# Side Chains at the Interface of a Nanobody and a DUF2188 Protein

Our target is a DUF2188 domain-containing protein: MTGRPNTRDVSKRDEGWAVTKPGAERASAVLPTQAEAVSRAKEILANGGGGELRIRGKNGQVREQNTVPQGNDPKRSKG

Our starting binder is this nanobody, numbered sequentially along the chain: EVQLLESGGGEVQPGGSLRLSCAASGFTISNYWSSWYRQAPGKQREWVSTIDTSGNTFYAESVKGRFTISRDNAKNTLYLQMSSLRAEDTAVYYCATYDFGSDGGPRGFKMYWGQGTLVTVKP

A model of the two together, with the target as the first chain:
Amino acid sequence: MTGRPNTRDVSKRDEGWAVTKPGAERASAVLPTQAEAVSRAKEILANGGGGELRIRGKNGQVREQNTVPQGNDPKRSKG
Amino acid sequence: EVQLLESGGGEVQPGGSLRLSCAASGFTISNYWSSWYRQAPGKQREWVSTIDTSGNTFYAESVKGRFTISRDNAKNTLYLQMSSLRAEDTAVYYCATYDFGSDGGPRGFKMYWGQGTLVTVKP
Repeated sequence: MTGRPNTRDVSKRDEGWAVTKPGAERASAVLPTQAEAVSRAKEILANGGGGELRIRGKNGQVREQNTVPQGNDPKRSKG
Repeated sequence: EVQLLESGGGEVQPGGSLRLSCAASGFTISNYWSSWYRQAPGKQREWVSTIDTSGNTFYAESVKGRFTISRDNAKNTLYLQMSSLRAEDTAVYYCATYDFGSDGGPRGFKMYWGQGTLVTVKP
């Protein structure tokens, strides 16, 4: 669906901080820290045409939402 | 073949410094996220530090201000500069590289690990 923003949530899991696509059960990545999960979510969004990053607190509520612009380097999609 | 080889471990007095190296072969290390982990005797392996493809760095709270992760792209090598070392830093240190493009099970990616290098901080 061209023109629809992608969304990634960053939230706490038992084993770390998960990057998830809303509606998906499996995480795109689970990383040791919130900061790393945020960085990975930004990479995914930038390489996927841009979109919305939602950062959730440990209580599950959105604490921050940022628009991530489309990236300029397609090689980032491999990282 | 993908390989990671750690070096630079050894014995050091409290307050001392060591620089660990992780030489990568079979791939370009700067195209991947890379981390240091450590495992003390009888403990679970714990995350220490990460550097991403853009050069952003992340640290465990226990090592912030004392350890610095970096890489040298020309040498295809990851580093961990450790300073103000303490007895609790004694561990086998492992480098790891994250292949986010792989199907790696529960994490969603595959990790490649080195063999480890031992750091001993004397009591």

All structures and binding effects here are computed rather than measured, so they may be mistaken.

## Aromatic residues in CDR1 and CDR3

We begin with W33N, in the binder's CDR1 loop. Its predicted effect on binding is strongly detrimental. Trp33 lies against the target's Leu31, Glu36, Ser39, Arg40 and Glu43, spanning a strand and a helix, and hydrogen-bonds to Glu43. The variant has no reliable placement, so its contacts are unknown, but asparagine is probably too small to cover that surface. The starting sequence remains our working design.

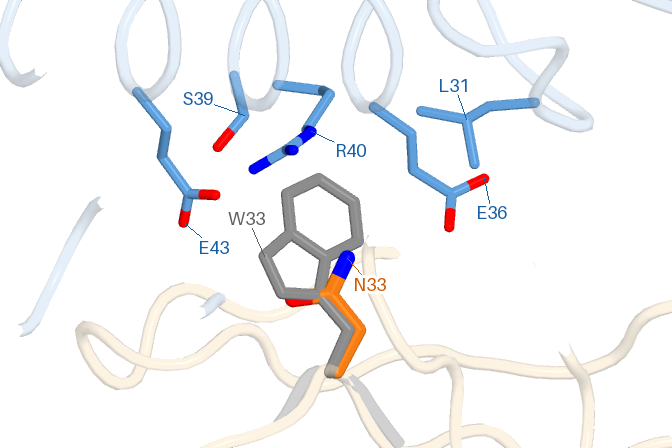
W33N overlaid on the earlier pose, with the old side chain in gray, the new one in orange, and target Leu31, Glu36, Ser39, Arg40 and Glu43 in blue. Dashes in these pictures mark polar contacts in a single prediction; the discussion ignores those that don't recur across predictions.

What about W33R? As far as binding the target goes, it is predicted to be detrimental, though less so than asparagine. Arginine is long and could in principle pair with the target's Glu36 or Glu43, yet no dependable pose emerges. The site seems to prefer a broad ring, and we keep Trp33.

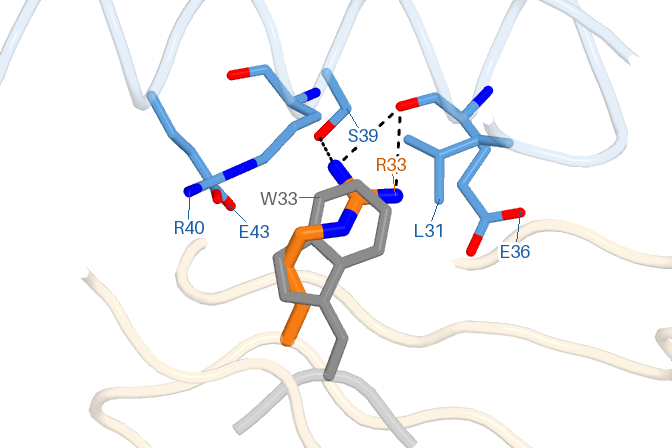
W33R among target Leu31, Glu36, Ser39, Arg40 and Glu43.

Now we move to CDR3. Bearing F100D, the binder is expected to bind much less strongly. Phe100 rests on the target's Ala29, Leu31 and Arg40. You might imagine a salt bridge from aspartate to that arginine, but the variant cannot be placed with confidence. A likely cost is putting a charge against nonpolar alanine and leucine.

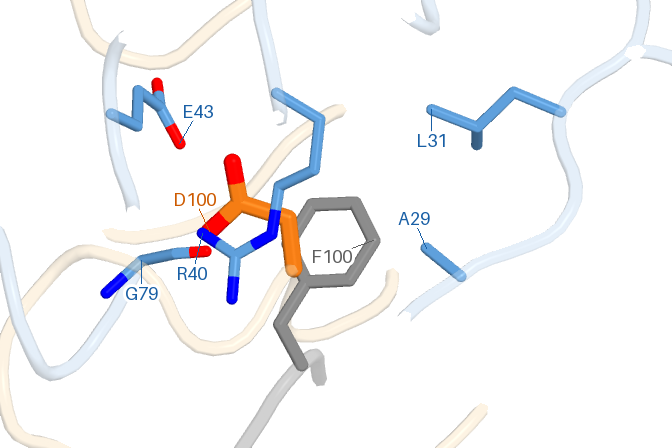
F100D overlaid on the earlier pose, near target Ala29, Leu31 and Arg40.

Take F100L next. Versus the working design, it is predicted to bind worse, a milder loss than with aspartate. Leucine keeps the nonpolar character that suits the target's Ala29 and Leu31, but it is smaller than phenylalanine and has no flat face. With the pose uncertain, we can only infer that shape matters as well.

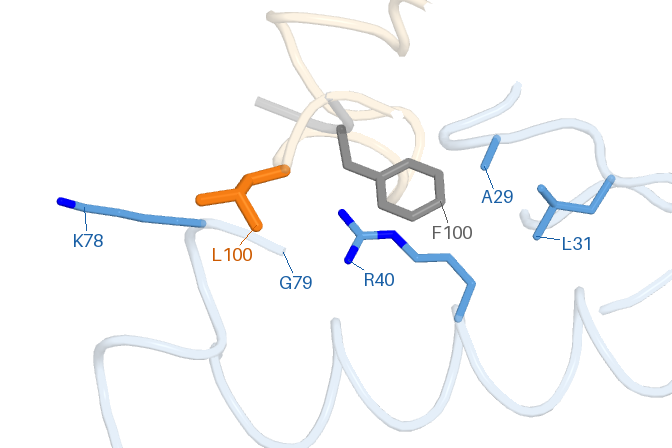
F100L on the earlier pose, beside target Ala29, Leu31 and Arg40.

For Y98N, also in CDR3, the computed binding outlook is strongly negative. Tyr98 leans on the target's Leu31, as do the binder's Trp33 and Phe100. The variant gives no trustworthy pose. A short amide presumably leaves a gap in the aromatic cover around that leucine, so Tyr98 stays.

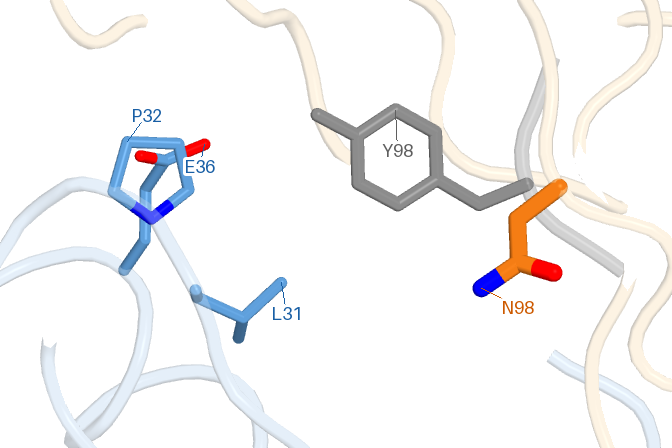
Y98N laid onto the earlier pose, with target Leu31, Pro32 and Glu36.

## CDR2 along the target helix

Let's turn to CDR2 and F58H. Its predicted effect on binding is detrimental. Phe58 lies along the target helix at Ala35, Glu36 and Ser39, while the histidine's contacts remain unresolved. Histidine keeps a ring, but a smaller and more polar one, which may be a poorer partner for the surface around Ala35.

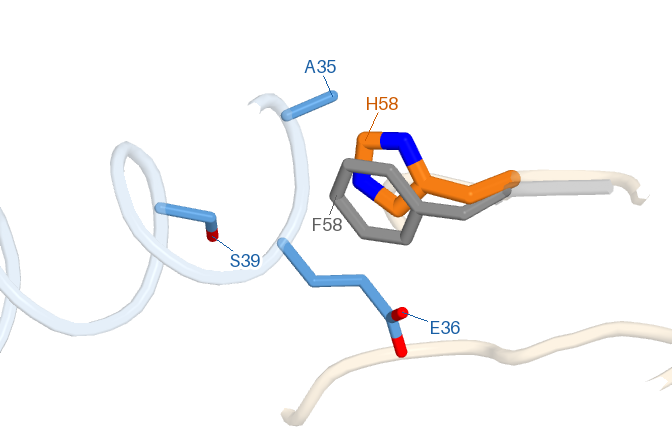
F58H on the earlier pose, alongside target Ala35, Glu36 and Ser39.

Our next replacement is D52F. As far as predicted binding goes, it is highly detrimental. Asp52 hydrogen-bonds to the target's Ser39, which a phenylalanine side chain cannot do. The ring also needs much more room. Without a reliable pose, we cannot separate the loss of that bond from crowding or a change in the loop.

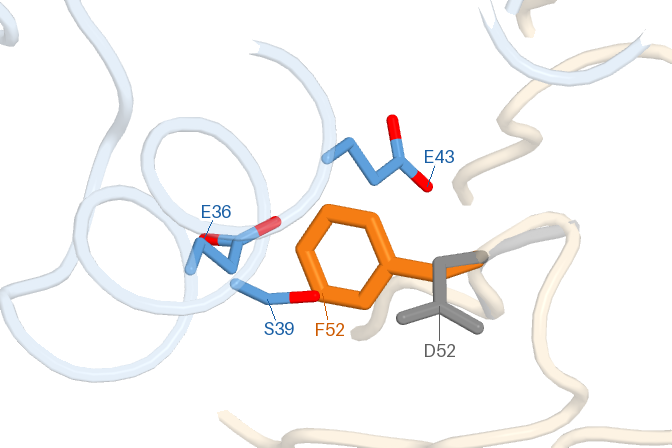
D52F overlaid on the earlier pose, with target Glu36, Ser39 and Glu43.

Bearing N56Y, the binder is expected to bind less strongly. Asn56 only grazes the target's Ser39, so a larger residue might seem a way to gain contact. Instead, the variant's placement becomes uncertain. So faint an original contact does little to explain the loss.

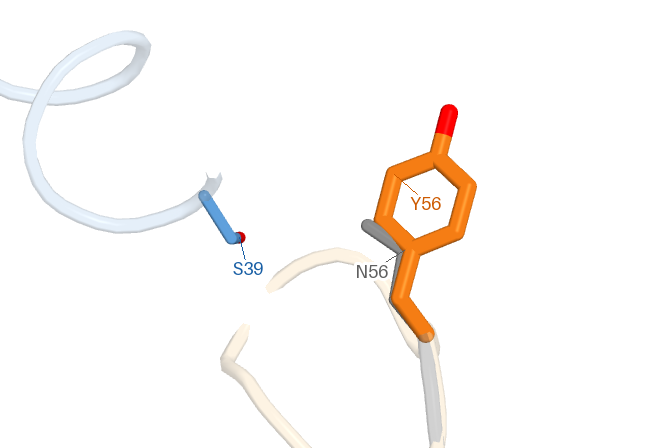
N56Y laid onto the earlier pose, near target Ser39.

Now consider T50K. Versus the working design, it is predicted to bind far worse. Thr50 sits against the target's Glu36 and hydrogen-bonds to it. Lysine offers the opposite charge to that glutamate, but no convincing pose results. Where a short threonine already reaches its partner, lysine may simply not fit. We carry none of these CDR2 replacements forward.

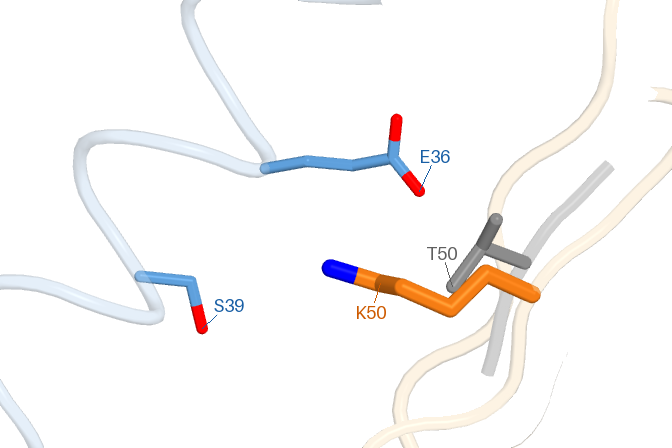
T50K beside target Glu36 and Ser39.

## The target strand and its neighboring loops

Back in CDR3, we have F100E. The computed binding outlook is strongly negative. Glutamate reaches farther than aspartate, yet it too leaves the binder without a settled placement. The likely lesson is that attraction to the target's Arg40 cannot make up for removing the ring from Ala29 and Leu31.

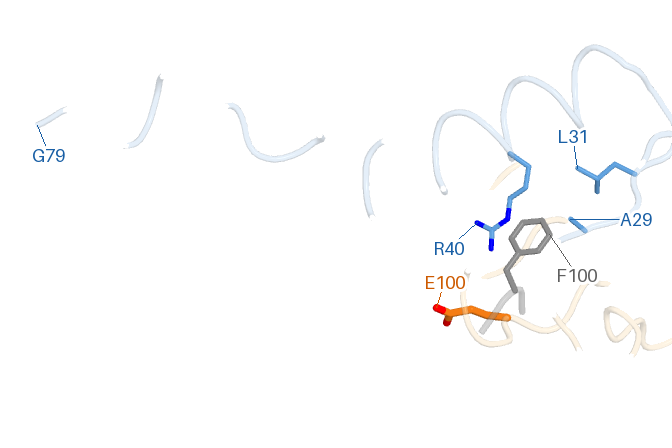
F100E with target Ala29, Leu31 and Arg40.

W33E puts the same side chain in CDR1. Its predicted effect on binding is severely detrimental. We give up tryptophan's broad surface and its hydrogen-bond donor, and bring a negative charge to a position facing the target's Glu36 and Glu43. Repulsion plausibly adds to the lost packing, although the pose is too uncertain to show it.

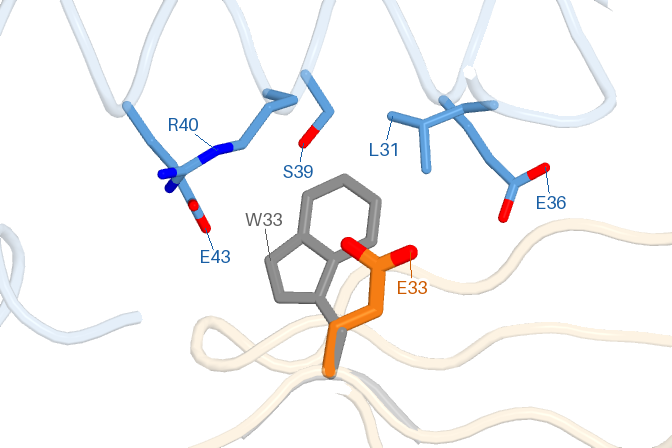
W33E on the earlier pose, among target Leu31, Glu36, Ser39, Arg40 and Glu43.

And Y98E? As far as binding the target goes, it is computed to be very detrimental. The tyrosine that meets the target's Leu31 is gone, and we cannot say where the glutamate sits. Neutral asparagine also fares badly here, which points to the missing ring more than to charge alone.

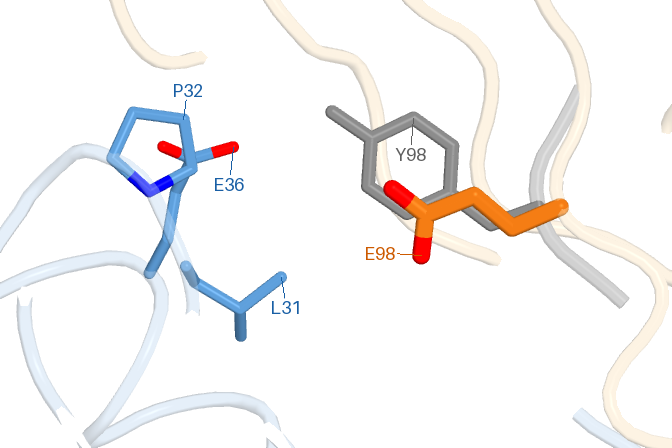
Y98E overlaid on the earlier pose, near target Leu31, Pro32 and Glu36.

Bearing F100W, the binder is expected to bind more strongly. Trp100 meets the same target residues as phenylalanine, namely Ala29, Leu31 and Arg40, and its larger ring probably covers them more fully. Farther along CDR3, the binder's Arg107 gains a backbone-to-backbone hydrogen bond with the target's Val30, which may also help. This variant becomes the working design.

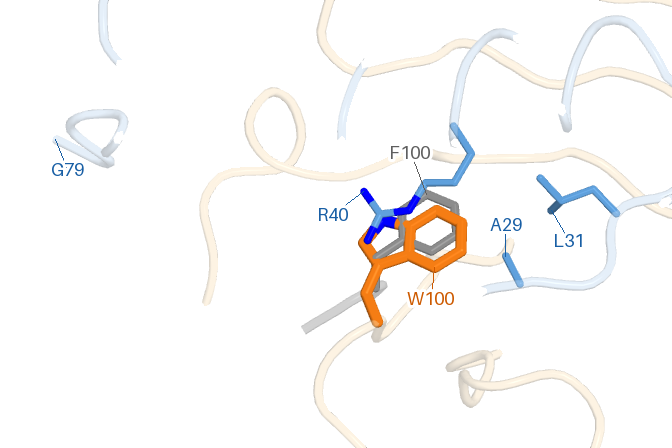
F100W beside target Ala29, Leu31 and Arg40.

From there we try W100Y. Versus the working design, it is predicted to bind worse, and its pose is unreliable. Tyrosine is aromatic, but brings a smaller ring and a hydroxyl to the target's Ala29, Leu31 and Arg40. Taken together, the variants here suggest a preference for a large, flat, mostly nonpolar surface. We keep Trp100.

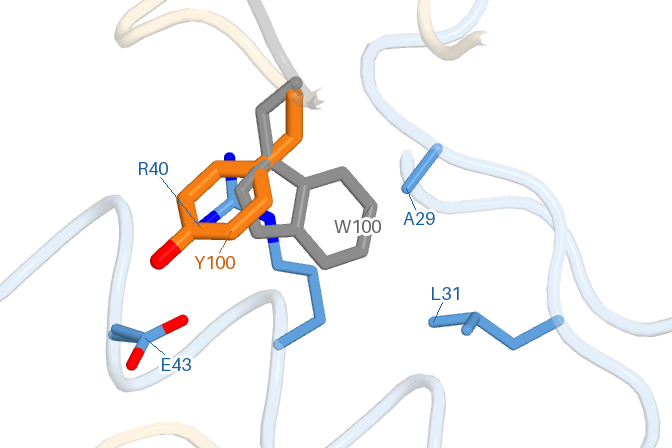
W100Y with target Ala29, Leu31, Arg40 and Glu43.

For F109Q, later in CDR3, the computed binding outlook is strongly positive. In the working design, Phe109 touches the target's Ala29 and Leu31. Gln109 instead lies against Val30 and hydrogen-bonds to its backbone, and an amide is well suited to the exposed backbone groups of a strand.

Notice that the binder also shifts, losing the hydrogen bonds from its Asp52 to target Ser39 and from its Arg107 to target Val30. The gain may therefore reflect the new seating as well as the new bond. Our working design is now F100W+F109Q.

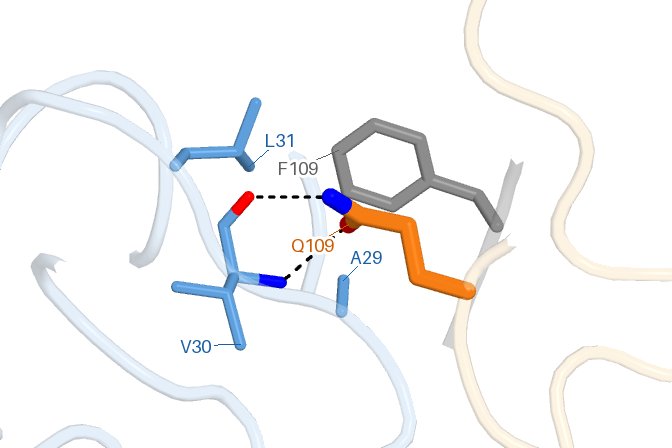
F109Q alongside target Ala29, Val30 and Leu31.

Staying in CDR3, we come to S102R. Its predicted effect on binding is roughly neutral. Neither serine nor arginine makes a lasting contact with the target, which probably explains why such a change in size and charge matters so little. The working design retains Ser102.

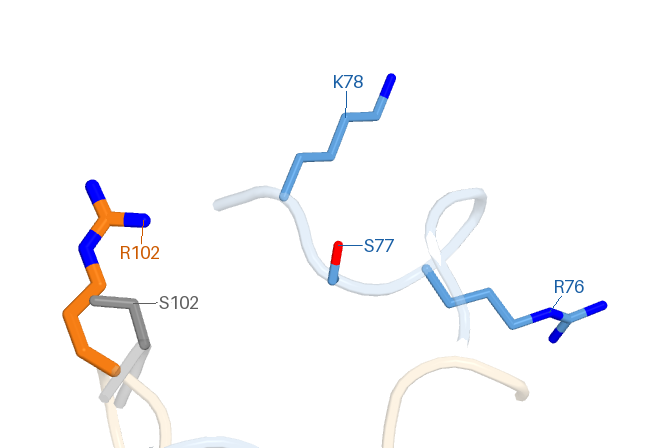
S102R with target Arg76, Ser77 and Lys78.

## CDR2 at the helix glutamates

Bearing T53E, the binder is expected to bind much less strongly. Thr53 hydrogen-bonds to the target's Glu43, the same residue that the binder's Trp33 engages. The replacement removes a hydroxyl donor and would set one carboxylate near another. Repulsion is a reasonable inference, though we have no dependable pose to confirm it.

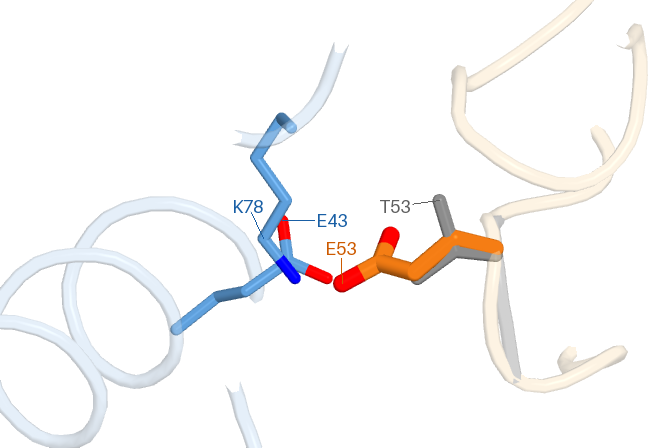
T53E laid onto the earlier pose, with target Glu43 and Lys78.

What about T50N? Versus the working design, it is predicted to bind far worse. Asparagine could in principle replace threonine's hydrogen bond to the target's Glu36, yet the variant finds no clear placement. Since lysine is also a donor and also loses, this position seems to depend on threonine's compact shape and the placing of its hydroxyl.

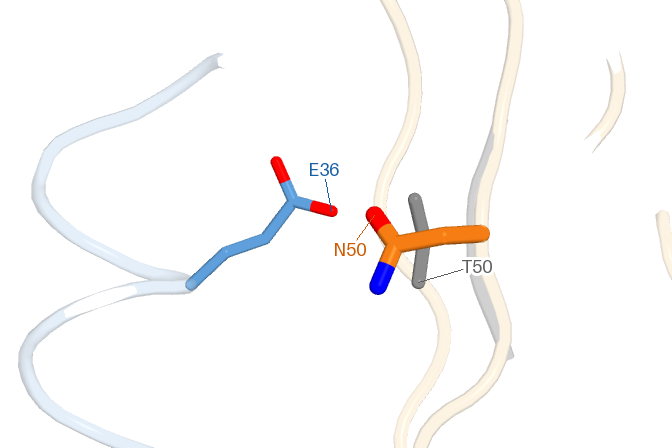
T50N on the earlier pose, beside target Glu36.

For F58N, the computed binding outlook is strongly negative. In the working design, Phe58 rests on the target's Ala35 and Glu36, whereas Asn58 merely brushes Glu36. Here we can see the packing fall away. Histidine's milder loss, though in an earlier design, also fits a need for a sizeable nonpolar ring. Phe58 stays.

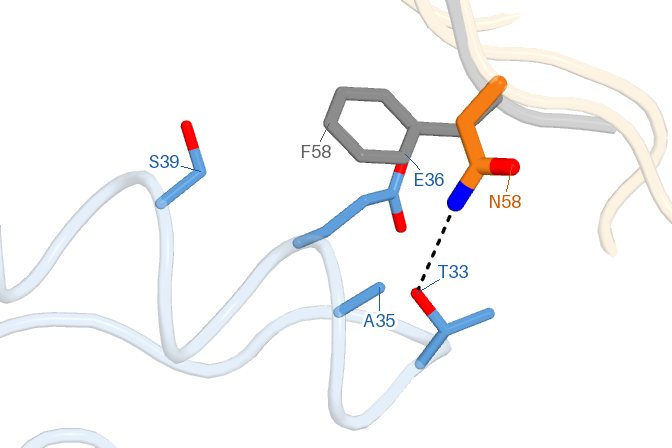
F58N near target Thr33, Ala35, Glu36 and Ser39.

## The interface as a whole

The best design overall carries F100W+F109Q: EVQLLESGGGEVQPGGSLRLSCAASGFTISNYWSSWYRQAPGKQREWVSTIDTSGNTFYAESVKGRFTISRDNAKNTLYLQMSSLRAEDTAVYYCATYDWGSDGGPRGQKMYWGQGTLVTVKP

It is predicted to bind far better than the starting nanobody, with moderate confidence in the modelled interface.

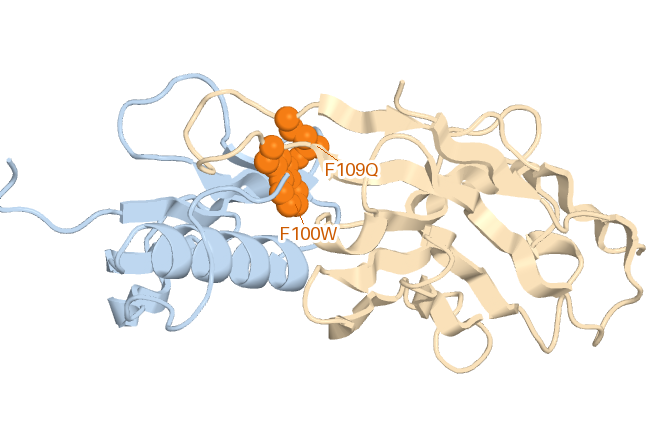
The whole final complex, with the target in pale blue, the binder in pale orange and the side chains from F100W+F109Q as orange spheres.

So what does this target want? The predictions favor broad aromatic side chains across its strand and helix. The binder's Trp33, Tyr98 and Trp100 gather around target Leu31, with tryptophan the best residue tried at position 100. The binder's Phe58 covers target Ala35 and Glu36. Its framework Trp47, never varied, lies against target Pro32, Thr33 and Glu36.

They also favor well-placed neutral hydrogen-bonding groups: binder Thr50 for target Glu36, Thr53 and Trp33 for target Glu43, and Gln109 for the backbone of target Val30. CDR3 adds untested contacts, as the backbones of Gly105 and Gly108 bond to target Ser28 and Ala27, respectively, and Pro106 rests on target Ala24.

The predictions argue against shrinking the rings at binder positions 33, 58, 98 and 100, adding bulky rings at 52 or 56, and placing acids at 33, 53, 98 or 100. Opposite charge alone is a poor guide here. What they favor is aromatic cover over the target's exposed side chains, compact hydroxyls at its glutamates, and an amide at its strand backbone.